Designing a minibinder for a cyclic nucleotide-binding domain protein

The site on this target, a cyclic nucleotide-binding domain-containing protein from an Elusimicrobiota bacterium, mixes hydrophobic side chains with charges of both signs. A binder has to cover the greasy surface without leaving the nearby charges deprived of both water and a partner.

The target sequence is: MPFDDTLFIKRNVDILSFFTEGQIRAITQDADRQVFNKGQTVVFRGEINSNFNILKSGRAEVSVKSGGDTVILSTLGPGDFFGEMSLLESTPANATIRAVEDDTVVLMIPLDTFRAFLRQHPSLELALREKMAERRRQNAAATARAKPGASPAGQP

The starting binder, 64 residues in three helices, is: MTEADRVIRAAEELIESMPDRLGTPEFDRDKNRVLDALEELDDADKQRFYQAAAEALERRYRRR

In silico complex, binder last:
């Protein structure tokens, strides 16, 4: 039985806040909770991700390797989600997610469960696609900033 | 104008503002005030709230 994950989601995951507790329970009833300690990887880049993931507590960093260097794309806190690109486009994880605090808790909702929910709520799918597009722009900007010493004329 | 009507209108305005205000401290504070007020409404008015919110999401995020 999930703890108070339904209430956590309603209060903290903004795109879900205006759904009923019963509607949110439809996605949390199948969720798994996993606990990570500082330095542990939640999802490796290139891994097949089977879940829509919500950070319930703790903190995580989103990163990629570029030119041999680790580039931090963003930081995730409670109420943030990840895995929306796997959800919407059925692609492997495009970044590594690593816990940066002990006792980092992730709610993992199976993709098939969340897709069934999206089919019942088409406006939510559109909101997620808007968020995904925004994140892609932010990630591209972060990667561009992380190429110190690169010649503008010599880079692709 | 009833308390339920005020809460519903506040939710509609929040939903319309989401693309610009999502993640800001002001949005989070306003959202939680609305959710707190929602808990105080009776079941009929809660149902009205959720119907109005669903319609506002459809208007804001309907296919383009």
């Amino acid at each position: 039985m999930p703890f108070d994950d339904t209430l956590f989601i309603k209060r903290n995951v903004d795109i879900l806040s205006f759904f009923t507790e019963g509607q949110i329970r439809a996605i949390t009833q199948d969720a798994d909770r996993q606990v990570f300690n500082k330095g542990q990887t939640v999802v490796f880049r290139g891994e097949i991700n089977s879940n829509f993931n919500i950070l319930k507590s703790g903190r995580a960093e989103v990163s990629v390797k570029s030119g041999g260097d680790t580039v931090i794309l963003s930081t995730l806190g409670p109420g943030d989600f990840f895995g929306e690109m796997s959800l919407l486009e059925s692609t492997p994880a495009n970044a590594t997610i690593r816990a940066v605090e002990d006792d980092t808790v992730v709610l993992m909702i199976p993709l098939d469960t969340f897709r069934a929910f999206l089919r019942q709520h088409p406006s939510l799918e559109l909101a997620l696609r808007e968020k995904m597009a925004e994140r892609r722009r932010q990630n591209a900007a972060a990667t561009a900033r992380a190429k110190p010493g690169a010649s503008p004329a010599g880079q692709p | 104008m009833t308390e339920a009507d005020r809460v519903i209108r506040a939710a509609e305005e929040l939903i319309e503002s989401m693309p610009d205000r999502l993640g800001t401290p002001e949005f989070d504070r306003d959202k939680n005030r609305v959710l707190d007020a929602l808990e105080e409404l009776d079941d009929a008015d809660k149902q009205r709230f959720y119907q109005a919110a669903a319609e506002a999401l459809e208007r804001r995020y309907r296919r383009r």

All structures and binding effects here come from computation, and experiments might tell another story.

At the start, binder Ala11, Leu14, Ile15, Phe49 and Tyr50 gather around target Phe18. On the second helix, binder Lys31 and Asp36 form salt bridges with target Asp14 and Arg11, respectively. Near the binder's C terminus, Arg60 pairs with target Glu130 and Tyr61 lies against a target helix. Each candidate makes its swaps in the current lead, initially this design.

The swap K31P is predicted to weaken binding greatly. In the binder's second helix, Lys31 pairs with target Asp14, hydrogen-bonds to the Arg11 backbone and rests against Ser17. Proline has no charge or hydrogen-bond donor and tends to break helices, either of which could explain why no reliable binding arrangement emerges.

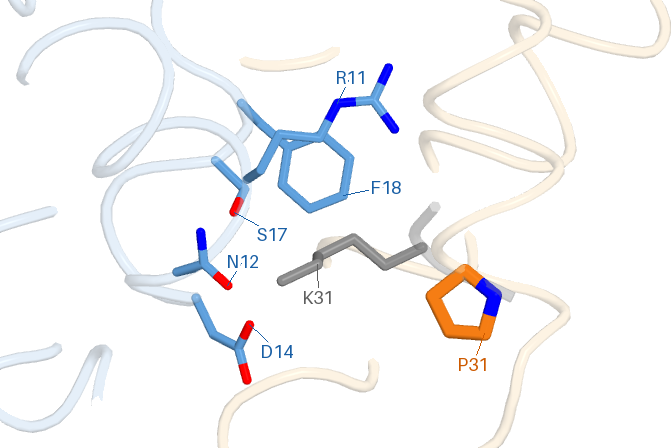
K31P, overlaid on the earlier pose, with the old side chain gray, the new one orange and target residues including Arg11, Asp14 and Ser17 blue. Dashes in these pictures mark polar contacts in a single prediction; the discussion ignores those that don't recur across predictions.

With I15V, L57K, E58R and Y61R together, the modelled interaction gets much weaker. Binder Ile15 normally meets target Phe18, binder Leu57 and Glu58 graze target Ser123, and binder Tyr61 covers target Ser123, Leu126 and Ala127. The candidate cannot be placed with confidence. Three new positive charges may suit this largely uncharged patch poorly, but no single swap can be blamed.

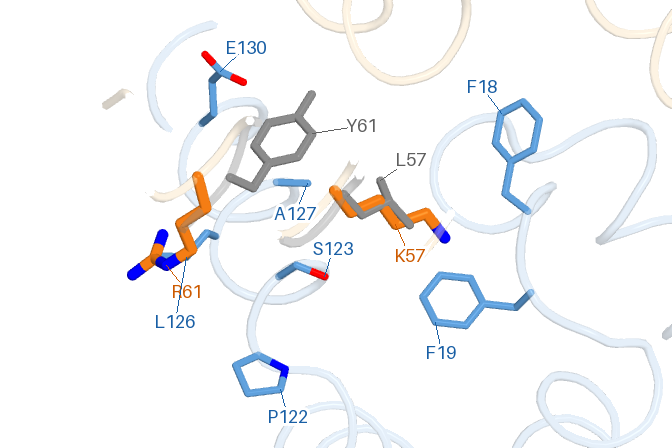
Y61R and L57K, overlaid on the earlier pose, near target Phe19, Ser123, Leu126 and Glu130.

L35K is expected to reduce affinity sharply. Leu35, on the binder's second helix, lies against target Arg11. Lysine would replace that hydrocarbon contact with a like charge beside the arginine, a plausible reason why the candidate finds no convincing fit.

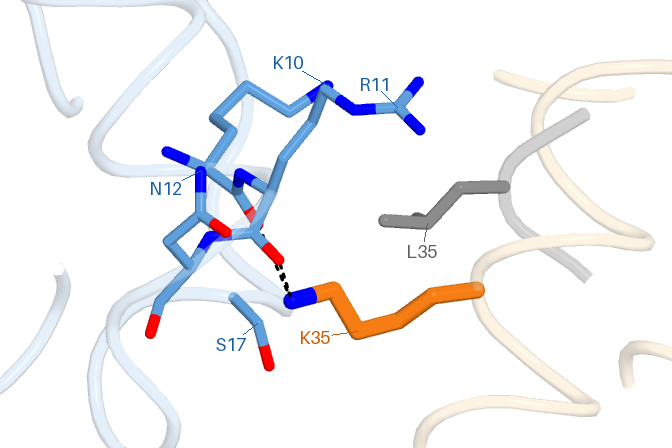
L35K beside target Lys10, Arg11 and Ser17.

Combining L14Q and D36S is predicted to destabilize the complex severely. Glutamine puts a polar amide in the cluster around target Phe18, while serine gives up the charge that pairs with target Arg11. The binder's placement becomes uncertain, and either change could be responsible.

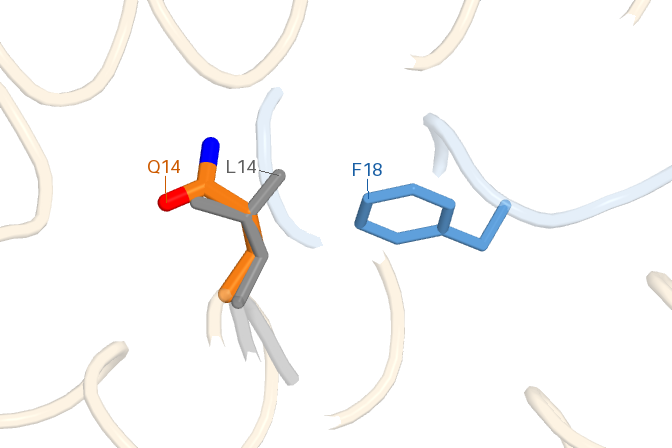
L14Q next to target Phe18.

A candidate carrying I15L and L35I is predicted to impair binding badly. The original side chains meet target Phe18 and Arg11, respectively, and after the swaps there is no dependable pose to inspect. Both changes keep size and hydrophobicity but move a branch point, so shape probably matters at one or both positions.

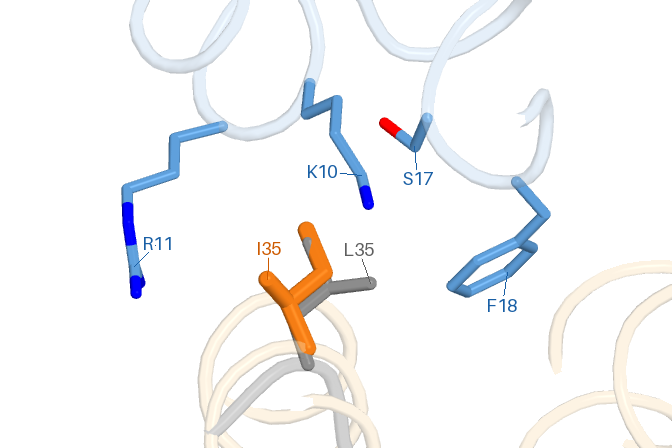
L35I among target Lys10, Arg11, Ser17 and Phe18.

With A53V, in the third helix, the modelled interaction gets weaker. Alanine only brushes target Phe18. Valine makes fuller contact, but binder Phe27 loses its contact with target Asp14. The extra bulk may nudge the helices out of their seating, and the starting design remains the current lead.

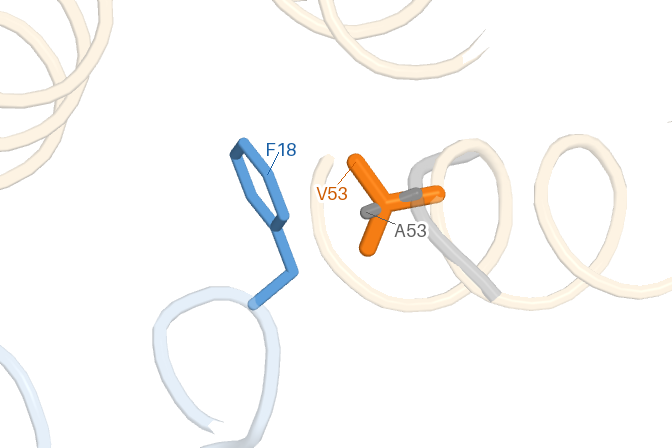
A53V beside target Phe18.

Y61F is predicted to improve binding, and it becomes the current lead. Just past the third helix, the ring keeps target Ser123, Leu126 and Ala127 and now also reaches Glu130. Elsewhere, binder Met18 gains contact with target Phe18, and binder Leu35 with target Lys10. Removing the hydroxyl may let the ring settle more comfortably on the nonpolar parts of this target helix.

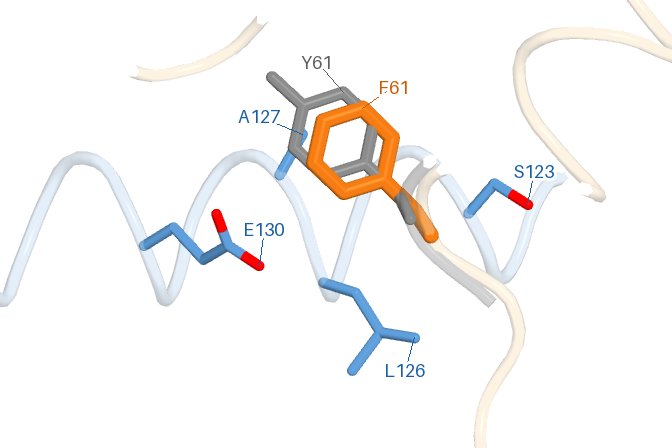
Y61F against target Ser123, Leu126, Ala127 and Glu130.

The third-helix swap E58Y is expected to reduce affinity. Glutamate and tyrosine both merely skim target Ser123, so the ring adds no real interface, and the contacts do not explain the decline.

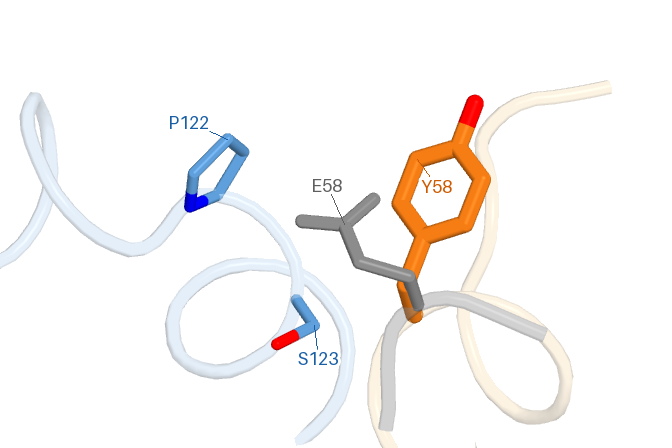
E58Y near target Pro122 and Ser123.

Together, L22A and L57E are predicted to weaken binding markedly. In the current lead, binder Leu22 reaches from a loop to target Asp14, and binder Leu57 rests on target Phe19. No trustworthy pose results. Burying a carboxylate against phenylalanine could be costly, although the pairing does not isolate that effect.

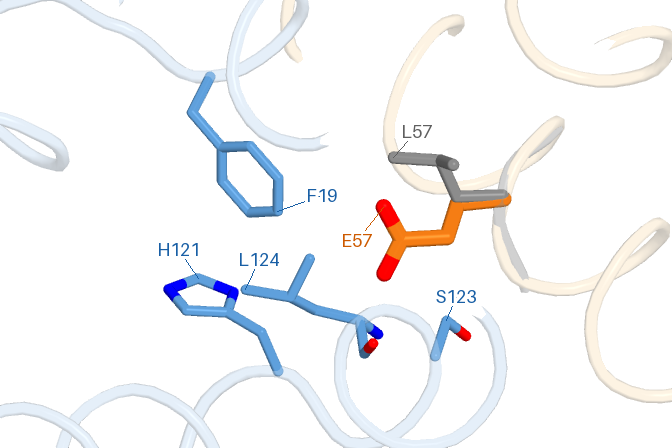
L57E, overlaid on the earlier pose, near target Phe19, Ser123 and Leu124.

The combination of L14K, K31N, Y50F and F61Y is predicted to destabilize the complex greatly. It puts a charge by target Phe18, removes the lysine that pairs with target Asp14, deletes the hydroxyl that bonds to target Lys10, and restores tyrosine at binder position 61. The binder has no assured placement, and these effects cannot be separated.

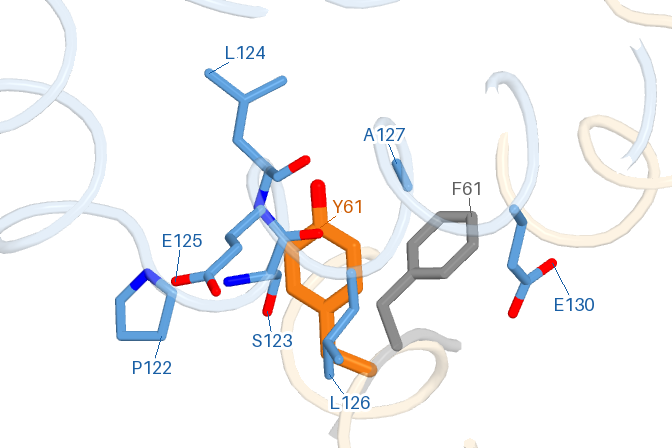
F61Y, overlaid on the earlier pose, with target Ser123, Leu126, Ala127 and Glu130.

When D36Q accompanies F61Y, the modelled interaction gets far weaker. Neutral Gln36 loses the salt bridge to target Arg11 and finds no lasting partner. Binder Tyr61 gains a hydrogen bond to target Glu130, but binder Ala11 and Met18 leave target Phe18, and binder Phe27 leaves target Asp14. One new bond apparently cannot offset such widespread loosening.

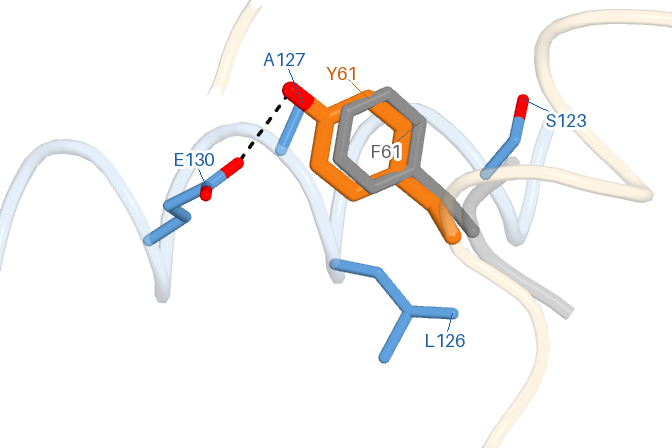
F61Y alongside target Ser123, Leu126, Ala127 and Glu130.

D36E alone is predicted to impair binding severely. Glutamate keeps the charge, yet the salt bridge to target Arg11 dwindles to a glancing contact. Binder Leu35 also loses that arginine, and binder Lys31 touches target Asp14 without forming its salt bridge. The position seems to need aspartate's shorter reach as well as its charge.

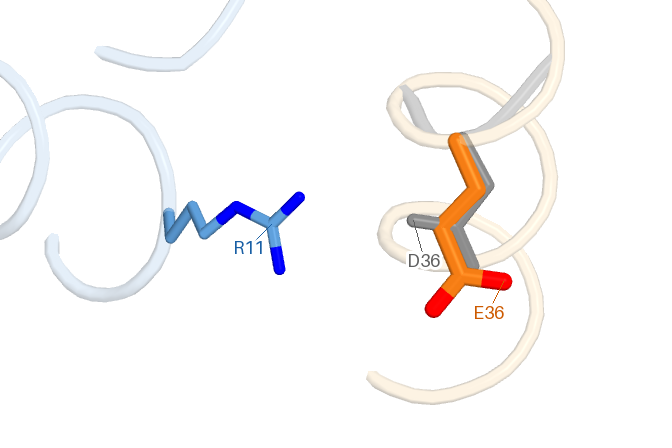
D36E next to target Arg11.

Pairing L35Y with F61Y is expected to reduce affinity substantially. Binder Tyr35 keeps leucine's contacts with target Lys10 and Arg11, reaches Phe18, and hydrogen-bonds to the backbones of Lys10 and Phe18, while position 61 keeps its neighbours. However, binder Met18 loses target Phe18, and binder Lys31 gives up its salt bridge while gaining a hydrogen bond to target Ser17. The larger ring may win contacts at its neighbours' expense, though F61Y probably contributes too.

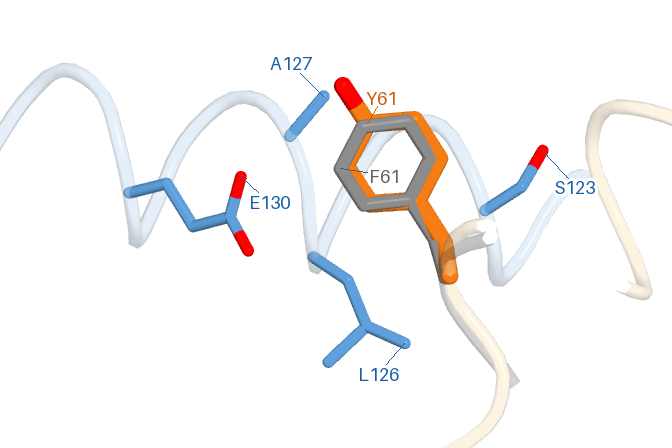
F61Y facing target Ser123, Leu126, Ala127 and Glu130.

L22N, in the loop between the first two helices, is predicted to strengthen binding, and it joins Phe61 in the current lead. Asparagine touches target Asp14 more lightly than leucine does, and binder Lys31 gains a hydrogen bond to target Ser17. A polar residue may be easier to accommodate beside the carboxylate. This tolerance also points to L57E as the likelier problem in its pairing with L22A.

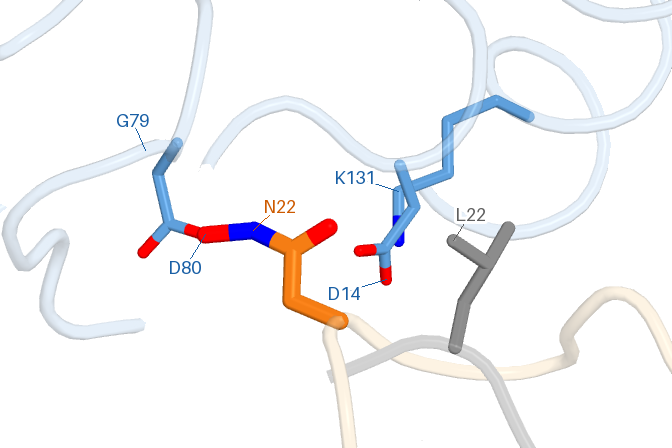
L22N, with the old binder overlaid on the new pose, near target Asp14, Asp80 and Lys131.

With F49Y, the modelled interaction gets much weaker. Phe49, in the binder's third helix, sits against target Phe18. The tyrosine version docks differently, touching target Gly46 and Pro92 and hydrogen-bonding to the Gly46 backbone. The original hydrophobic cluster probably has no good place for a hydroxyl.

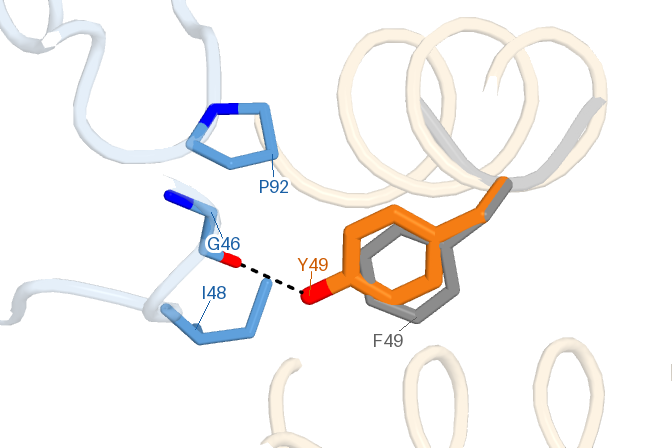
F49Y, with the old binder overlaid on the new pose, near target Gly46, Ile48 and Pro92.

M18Y and P19V, at the end of the first helix, are predicted to stabilize the complex, and both are kept. Where methionine meets target Asp14 and Phe18, tyrosine spans target Asp14, Ile15 and Lys131. Valine grazes target Glu130 and Lys131, whereas proline has no steady partner. Binder Asn22 gains a hydrogen bond to target Lys131, though binder Lys31 loses its bond to target Ser17. The broader ring or a less constrained backbone could each help extend the interface.

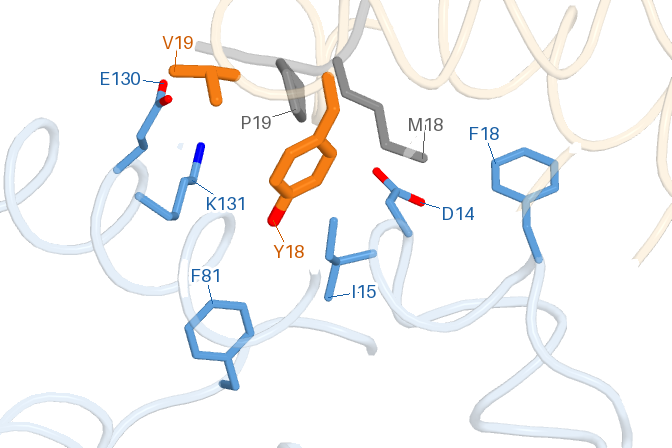
M18Y and P19V among target Asp14, Ile15, Phe18, Glu130 and Lys131.

A candidate with N22G, E26S, D28R and K46Q is expected to enhance affinity, and all four enter the current lead. Binder Asp28 holds a like charge near target Asp14. Arginine instead forms salt bridges with target Asp14 and Asp80 and hydrogen-bonds to the backbones of Pro78 and Gly79. Binder Gly22 and Val19 now make backbone hydrogen bonds with target Lys131, as binder Gly23 does with target Asp14. Binder positions 26 and 46 make no persistent contact before or after. The charge reversal is an appealing explanation, but it is never tested alone.

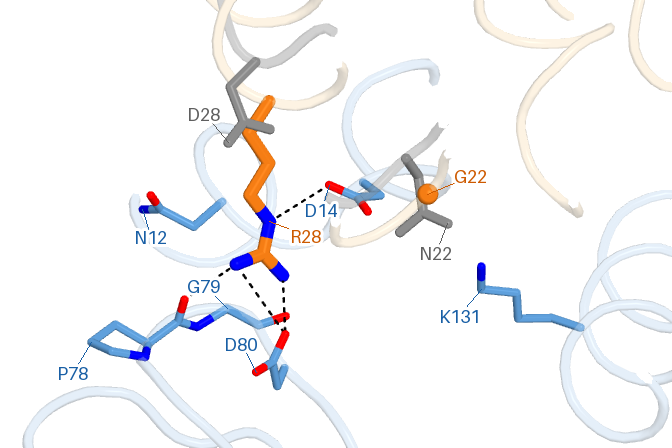
D28R and N22G with target Asp14, Pro78, Gly79, Asp80 and Lys131.

This last candidate is the best overall, carrying M18Y, P19V, L22G, E26S, D28R, K46Q and Y61F. It is predicted to bind far more strongly than the start, with a confidently modelled interface.

Its sequence is: MTEADRVIRAAEELIESYVDRGGTPSFRRDKNRVLDALEELDDADQQRFYQAAAEALERRFRRR

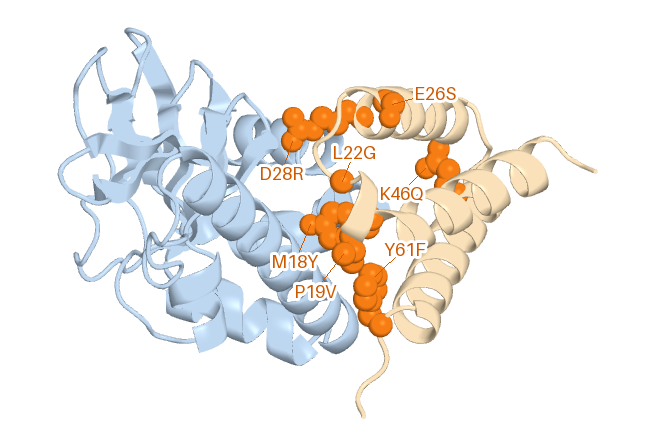
The final complex, with the target pale blue, the binder pale orange and the side chains that differ from the start as orange spheres.

The predictions favor a closely fitted hydrophobic cup around target Phe18, built from binder Ala11, Leu14, Ile15, Phe49, Tyr50 and a small Ala53. Beside it, binder Leu57 covers target Phe19, and Phe61 lies on target Leu126 and Ala127. Along the binder's second helix, they favor Lys31, Leu35 and specifically Asp36 against the target stretch from Arg11 to Ser17. Around target Asp14, Asp80 and Lys131, they favor binder Tyr18, Val19, Arg28 and a polar or very small residue at 22, although of these only Asn22 is tested alone.

The predictions argue against proline at binder position 31, lysine at 35, a longer acid at 36, extra bulk at 53, tyrosine at 58 and hydroxyls on the rings at 49 and 61. Less directly, they also discourage charges within the hydrophobic patches. The modelled gains come from adjusting the rim while preserving the fit around target Phe18.